# Nanobody edits against a BrnT family toxin

The target was a BrnT family toxin from Pseudomonadota. Its binding site combined hydrophobic strand residues, acidic loops and a helix near the C-terminus.

Target sequence: MLIDFDPAKDRVNQAKHGISLAAAESFEWDCAVIDPDTRFEYAEERFQGLGLIGNRVHMVVFTVRGDSIRIISLRKANKREEKRYADQT

Starting nanobody: DVQLVESGGGLVQAGGSLRLSCAASGFNIGDYDMYWGRQAPGKGREWVSGIERYTDNAAYASSVKGRFTISRDNAKNTLYLQMNNLKPEDTALYYCAKLDVRGRARIYWGQGTQVTVSS

Co-folded model of the target and the binder:
Amino acid sequence: MLIDFDPAKDRVNQAKHGISLAAAESFEWDCAVIDPDTRFEYAEERFQGLGLIGNRVHMVVFTVRGDSIRIISLRKANKREEKRYADQT
Amino acid sequence: DVQLVESGGGLVQAGGSLRLSCAASGFNIGDYDMYWGRQAPGKGREWVSGIERYTDNAAYASSVKGRFTISRDNAKNTLYLQMNNLKPEDTALYYCAKLDVRGRARIYWGQGTQVTVSS
Repeated sequence: MLIDFDPAKDRVNQAKHGISLAAAESFEWDCAVIDPDTRFEYAEERFQGLGLIGNRVHMVVFTVRGDSIRIISLRKANKREEKRYADQT
Repeated sequence: DVQLVESGGGLVQAGGSLRLSCAASGFNIGDYDMYWGRQAPGKGREWVSGIERYTDNAAYASSVKGRFTISRDNAKNTLYLQMNNLKPEDTALYYCAKLDVRGRARIYWGQGTQVTVSS
């Protein structure tokens, strides 16, 4: 899986969530619960993914560019999101 | 090769209904998350609805929830969007999409079908 991200967004994500966007390299895409991000009209279509990094469920917001995934944000899942992931897998 | 072909668009009066179809080939539609998006003239693209593989759990944009229903028929390899109580703001090019995140990330688009809602 090819991953990229904007370094400026990576700095914001680290400041806000304590996690580098580079951690998405270890995100388990094959088992992820993926929904369309319908919150806003975007220049690019966005998705929300719930999946594992190690033994913790994470929420990733991403777009698809050609054959790579562009990571927009990454954080640990909250309690409700963890339940959604467990119920779907 | 993956191919998505939308149909069922047209001109309809406000309050009317249309059913869009997305005929898929090159893959089994039930094995993938599938999506409907739209693009109005002079606006960006937005997702309208999605349906999960295997479970058929559906998601909707707030602007269409309660009016639109996504579904699929795996035997016909076809995705549907039932659109009821159409409004002029629903006027857009509607397209279906397939997201593949297994191995190499890819998103596949159909050509779109035009929906025009007159007041």

All structures and binding outcomes here were computed, not measured. Residues are numbered sequentially along each chain, without an antibody numbering scheme.

Initially, the nanobody's third binding loop, CDR3, covered target I34, F47, F62, V64 and I69. Binder Y35 in CDR1 and framework W47 lay against target P36 and F47, while CDR2 faced target D35 and Q88.

1. R53I replaced a CDR2 arginine that only grazed target D30 and A32. The mutant scored below the start, which remained the working design. It could not be placed reliably; isoleucine may have suited this acidic edge less than a positive side chain did.

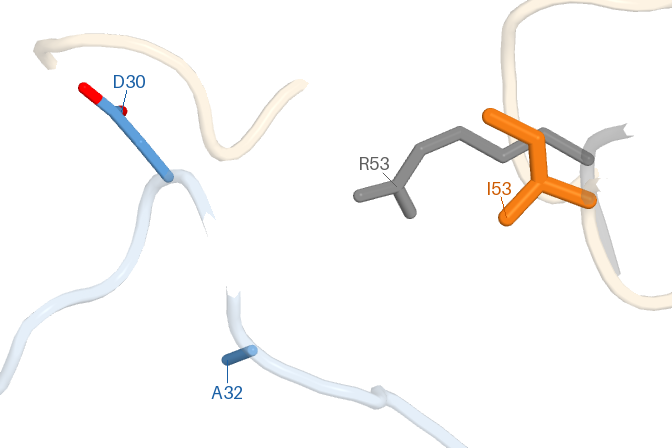
Binder R53I near target D30 and A32, with the old side chain gray, the new one orange and target residues blue. Only one of the repeated predictions is pictured each time, with dashes for its possible hydrogen bonds; the text follows the consensus of the predictions, so the two can differ.

2. I107Y changed a CDR3 residue resting on target F47 and V64. By the model, binding became less likely. No dependable pose emerged, possibly because the larger ring did not fit this hydrophobic patch.

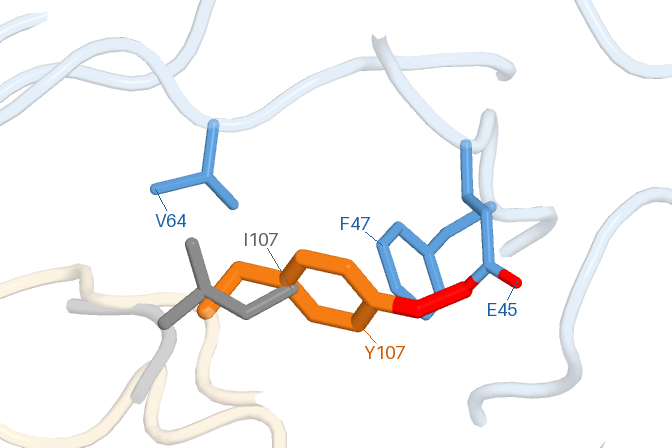
Binder I107Y beside target E45, F47 and V64.

3. E52R+A59M altered CDR2. E52 had bonded with target R84 and Q88 but sat near the like-charged D35; A59 had no lasting contact. The mutant scored above the start and became the working design. R52 formed a salt bridge with target D35 and hydrogen bonds to Q88 and the I34 backbone, while M59 lay against D35. Relieved repulsion, added packing or both may have helped.

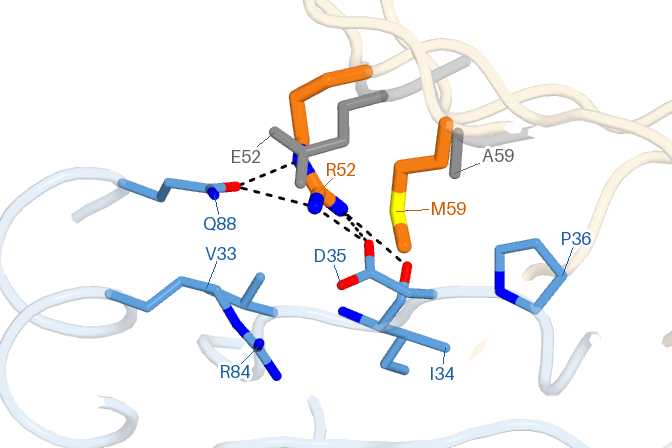
Binder E52R+A59M with target I34, D35, R84 and Q88.

4. A105K lengthened a CDR3 residue touching target I69. It scored below the working design. K105 found no stable partner, and binder R45 lost its packing against target E45, although binder R102 gained a salt bridge to target D30. A long, charged side chain probably suited this hydrophobic spot poorly.

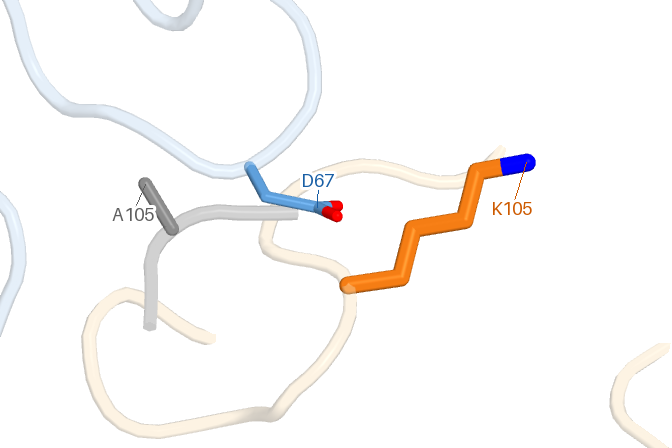
Binder A105K near target D67, with the old binder superimposed on the new pose.

5. R52N+R102T+R104I+A105W spanned two loops. R52 had bonded with target I34, D35 and Q88; R102 had brushed target D30; R104 had contacted target L2 and D67; and A105 had touched target I69. The model rated the mutant less likely to bind. W105 reached target M1, W29, F62, V64 and I69, but the salt bridges from binder positions 52 and 104 disappeared. No single edit could be blamed.

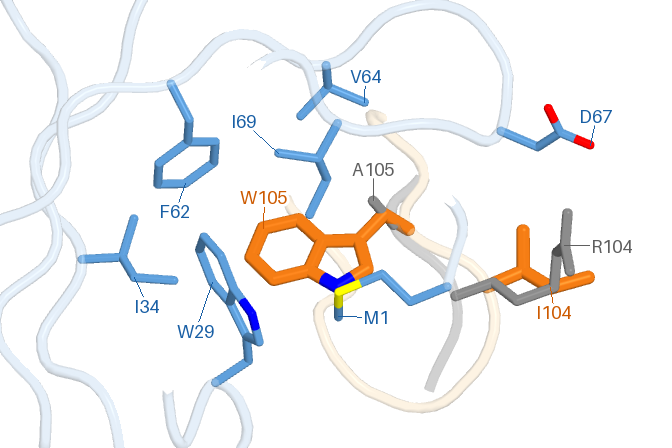
Binder A105W+R104I among target M1, W29, F62, V64, D67 and I69.

6. A105S added a hydroxyl to the alanine against target I69. The mutant scored far below the working design. It had no reliable pose, and since serine is scarcely larger, the cost of burying a polar group was a plausible cause.

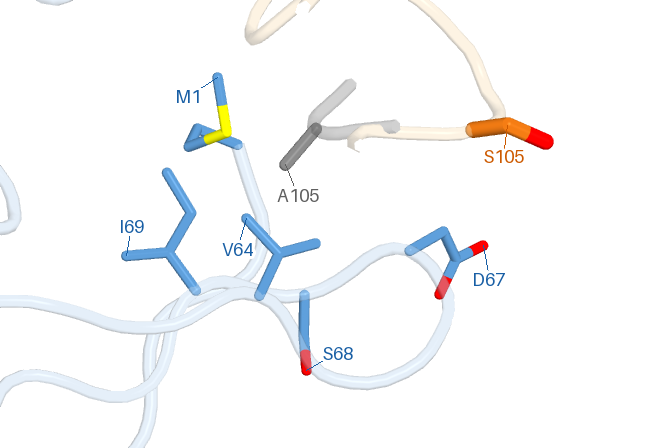
Binder A105S, superimposed on the earlier design's pose, near target V64, S68 and I69.

7. G103D+I107T replaced a glycine skimming target M1 and D30 and the isoleucine on target F47 and V64. Predicted binding became far less likely, and the model settled on no clear pose. Aspartate may have repelled target D30, or threonine may have weakened the hydrophobic contact.

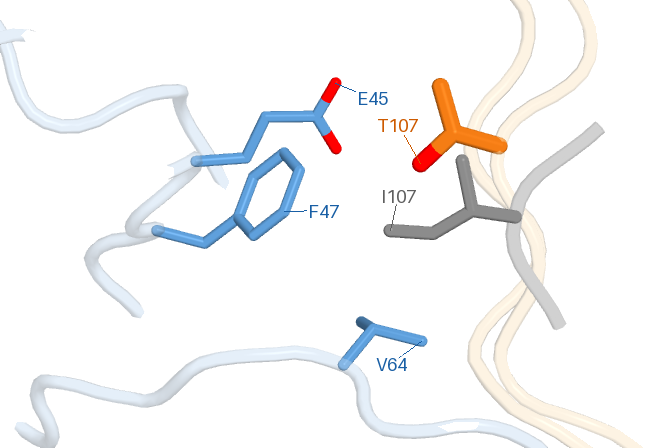
Binder I107T beside target E45, F47 and V64.

8. R52N alone removed the arginine bonded to target I34, D35 and Q88. This mutant scored above the working design and replaced it. N52 hydrogen-bonded to target D35, and binder T55 now met target Q88. A compact, neutral partner for D35 apparently sufficed, which suggested that the CDR3 edits had caused the decline in mutant 5.

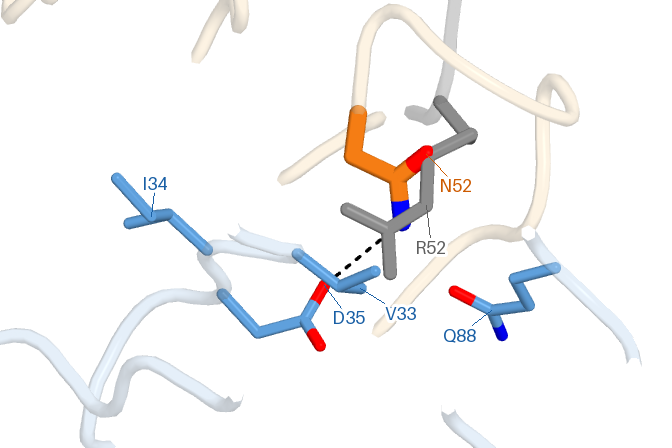
Binder R52N with target V33, I34, D35 and Q88.

9. N52Q+T55Q+G103Y+A105N enlarged four residues. N52 had bonded to target D35, T55 had met target Q88, G103 had skimmed target M1 and D30, and A105 had rested on target V64 and I69. The result scored far below the working design. Both glutamines made hydrogen bonds, but Y103 found no steady partner, and N105 touched target S68 and I69 without V64. Packing of binder V101 on target I34 also vanished, so disruption of CDR3 may have outweighed the new bonds.

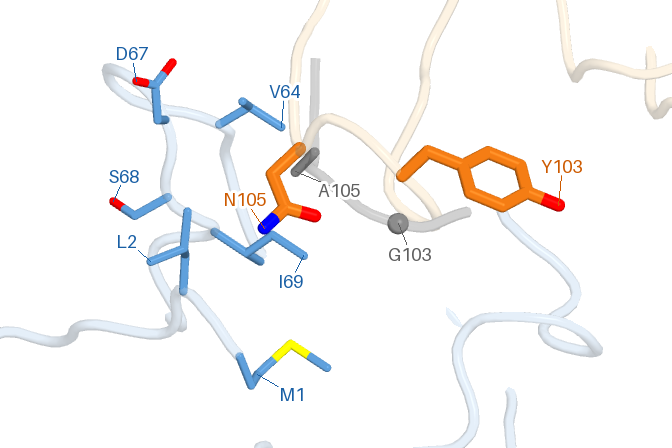
Binder A105N+G103Y near target M1, V64, S68 and I69.

10. Y35F+Y54I+T55S+I107V trimmed four side chains. Y35 had contacted target P36 and F47, Y54 target V33, T55 target Q88, and I107 target F47 and V64. Far more likely to bind by the model, this mutant became the working design. F35 and V107 kept the same partners, while I54 added target C31. Binder S55 and N52 gained hydrogen bonds to target Q88, as did binder R53 to the target W29 backbone. CDR2 may have seated more closely, though no edit was tested alone.

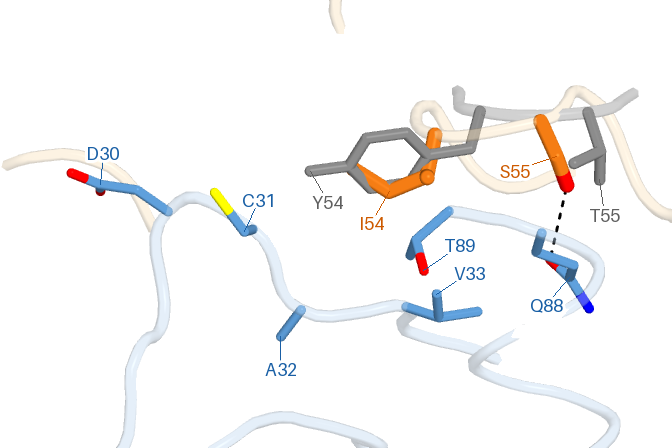
Binder Y54I+T55S with target C31, V33 and Q88.

11. I54R+R106H replaced the isoleucine on target C31 and V33 and an arginine marginally touching target V64 and D67. The pair scored far below the working design. R54 held no stable contact, H106 stayed peripheral, and the bonds from binder N52 to target Q88 and binder R53 to target W29 were lost. The contacts pointed to position 54, without isolating it.

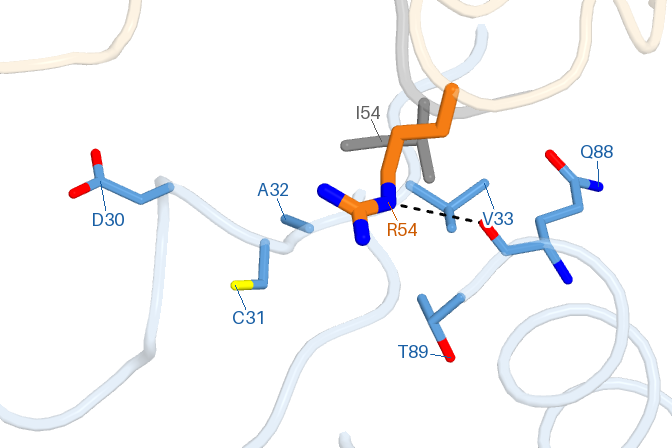
Binder I54R near target C31, V33 and Q88.

12. S55L replaced the serine hydrogen-bonded to target Q88. It scored about level with the working design and was not kept. L55 lay against target V33, R84, D87 and Q88, and this wider packing perhaps offset the Q88 hydrogen bonds lost from binder positions 52 and 55.

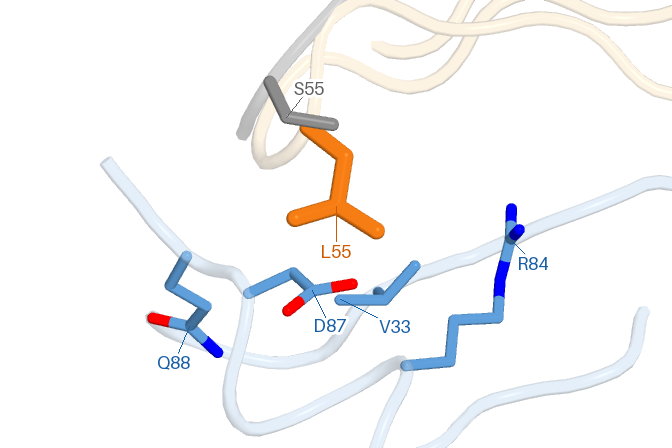
Binder S55L among target V33, R84, D87 and Q88.

13. N57T changed another CDR2 residue resting on target Q88. Predicted binding was essentially unchanged, and the working design stood. Threonine made the same contact, which suggested that the amide was dispensable.

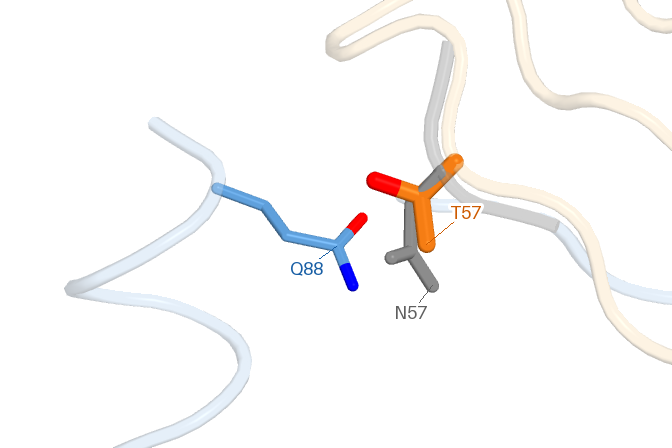
Binder N57T beside target Q88.

14. N57F+R102S+G103N+A105L altered residues that had met, respectively, target Q88, D30, M1 (faintly) and the patch of V64, S68 and I69. The model found the mutant far less likely to bind and could not place it with confidence. Crowding at binder position 105 was one possible cause among several.

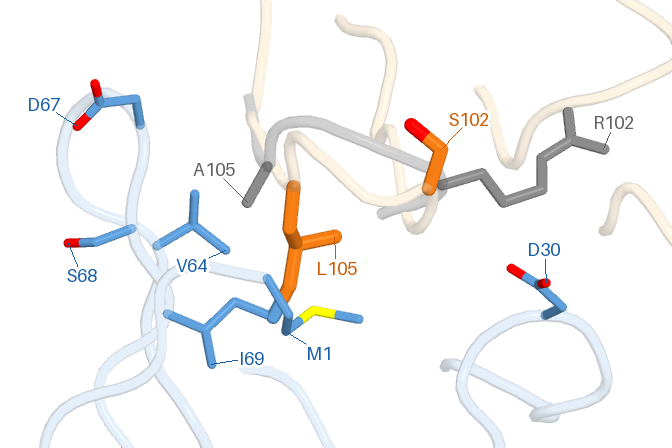
Binder A105L+R102S near target D30, V64, S68 and I69.

15. N57S shortened the asparagine against target Q88. The mutant scored on a par with the working design and was not carried forward. S57 only grazed target D35 and Q88, so close packing here seemed to matter little.

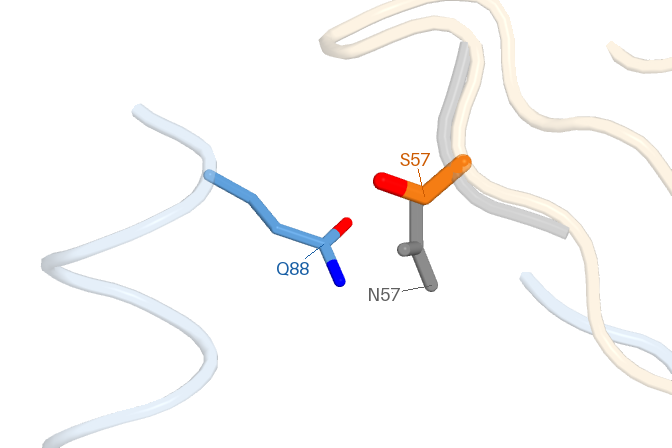
Binder N57S beside target Q88.

16. R104N removed a CDR3 arginine that formed a salt bridge with target D67. By the model, binding was about equally likely, and R104 was retained. N104 still lay against D67 without the charge pair, which may have added little because water competes for charged groups.

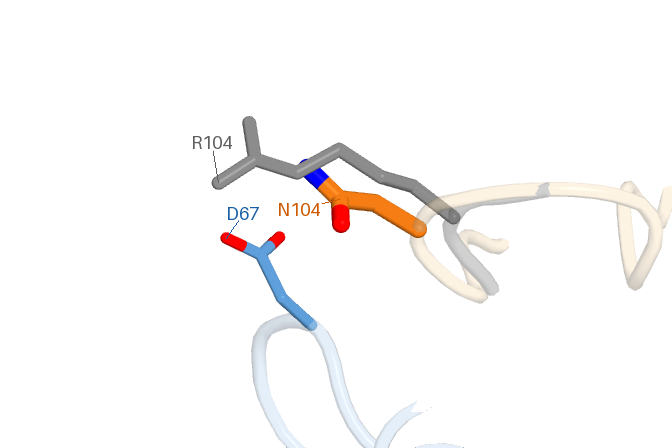
Binder R104N beside target D67.

17. G50M+M59E changed a CDR2 glycine lightly touching target P36 and the methionine on target D35. It scored far below the working design, with no trustworthy pose. M50 may have lacked room, or E59 may have repelled target D35.

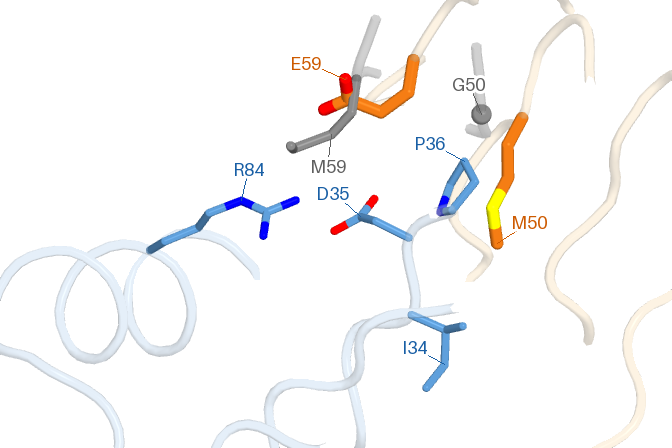
Binder G50M+M59E near target I34, D35, P36 and R84.

18. R53S+A105L replaced the arginine bonded to the target backbone at W29, D30 and A32, and the alanine on target V64, S68 and I69. Binding became far less likely in the model, and the pose was uncertain. Lost hydrogen bonds and crowding by leucine were both plausible, as other single edits at each position had also scored lower.

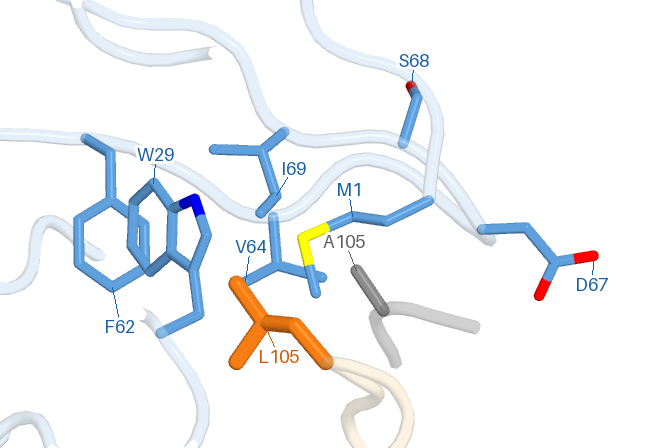
Binder A105L among target W29, F62, V64, S68 and I69.

The best design was mutant 10, which scored far above the start and had a confidently predicted interface. It carried Y35F+E52N+Y54I+T55S+A59M+I107V.

Final nanobody: DVQLVESGGGLVQAGGSLRLSCAASGFNIGDYDMFWGRQAPGKGREWVSGINRISDNAMYASSVKGRFTISRDNAKNTLYLQMNNLKPEDTALYYCAKLDVRGRARVYWGQGTQVTVSS

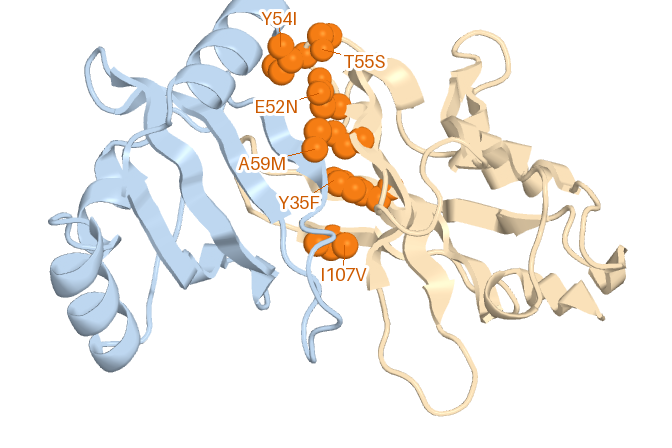
The final complex, with the target pale blue, the binder pale orange and side chains changed from the start as orange spheres.

Overall, the predictions favored a compact hydrophobic CDR3 face, with binder L99, V101, A105 and V107 covering target I34, F47, F62, V64 and I69. Beside it, binder F35 and W47 provided aromatic packing on target P36 and F47. In CDR2, they favored a neutral hydrogen-bonding residue at 52 for target D35 and Q88, arginine at 53 for the target backbone, and hydrophobic side chains at 54 and 59, though those two were only changed alongside other edits. Binder positions 55, 57 and 104 tolerated the single edits tried. The predictions argued against larger or polar replacements for binder A105, against tyrosine at 107 and, less certainly, against threonine at 107, bulk at 50 or 103, and acidic residues near target D30 or D35.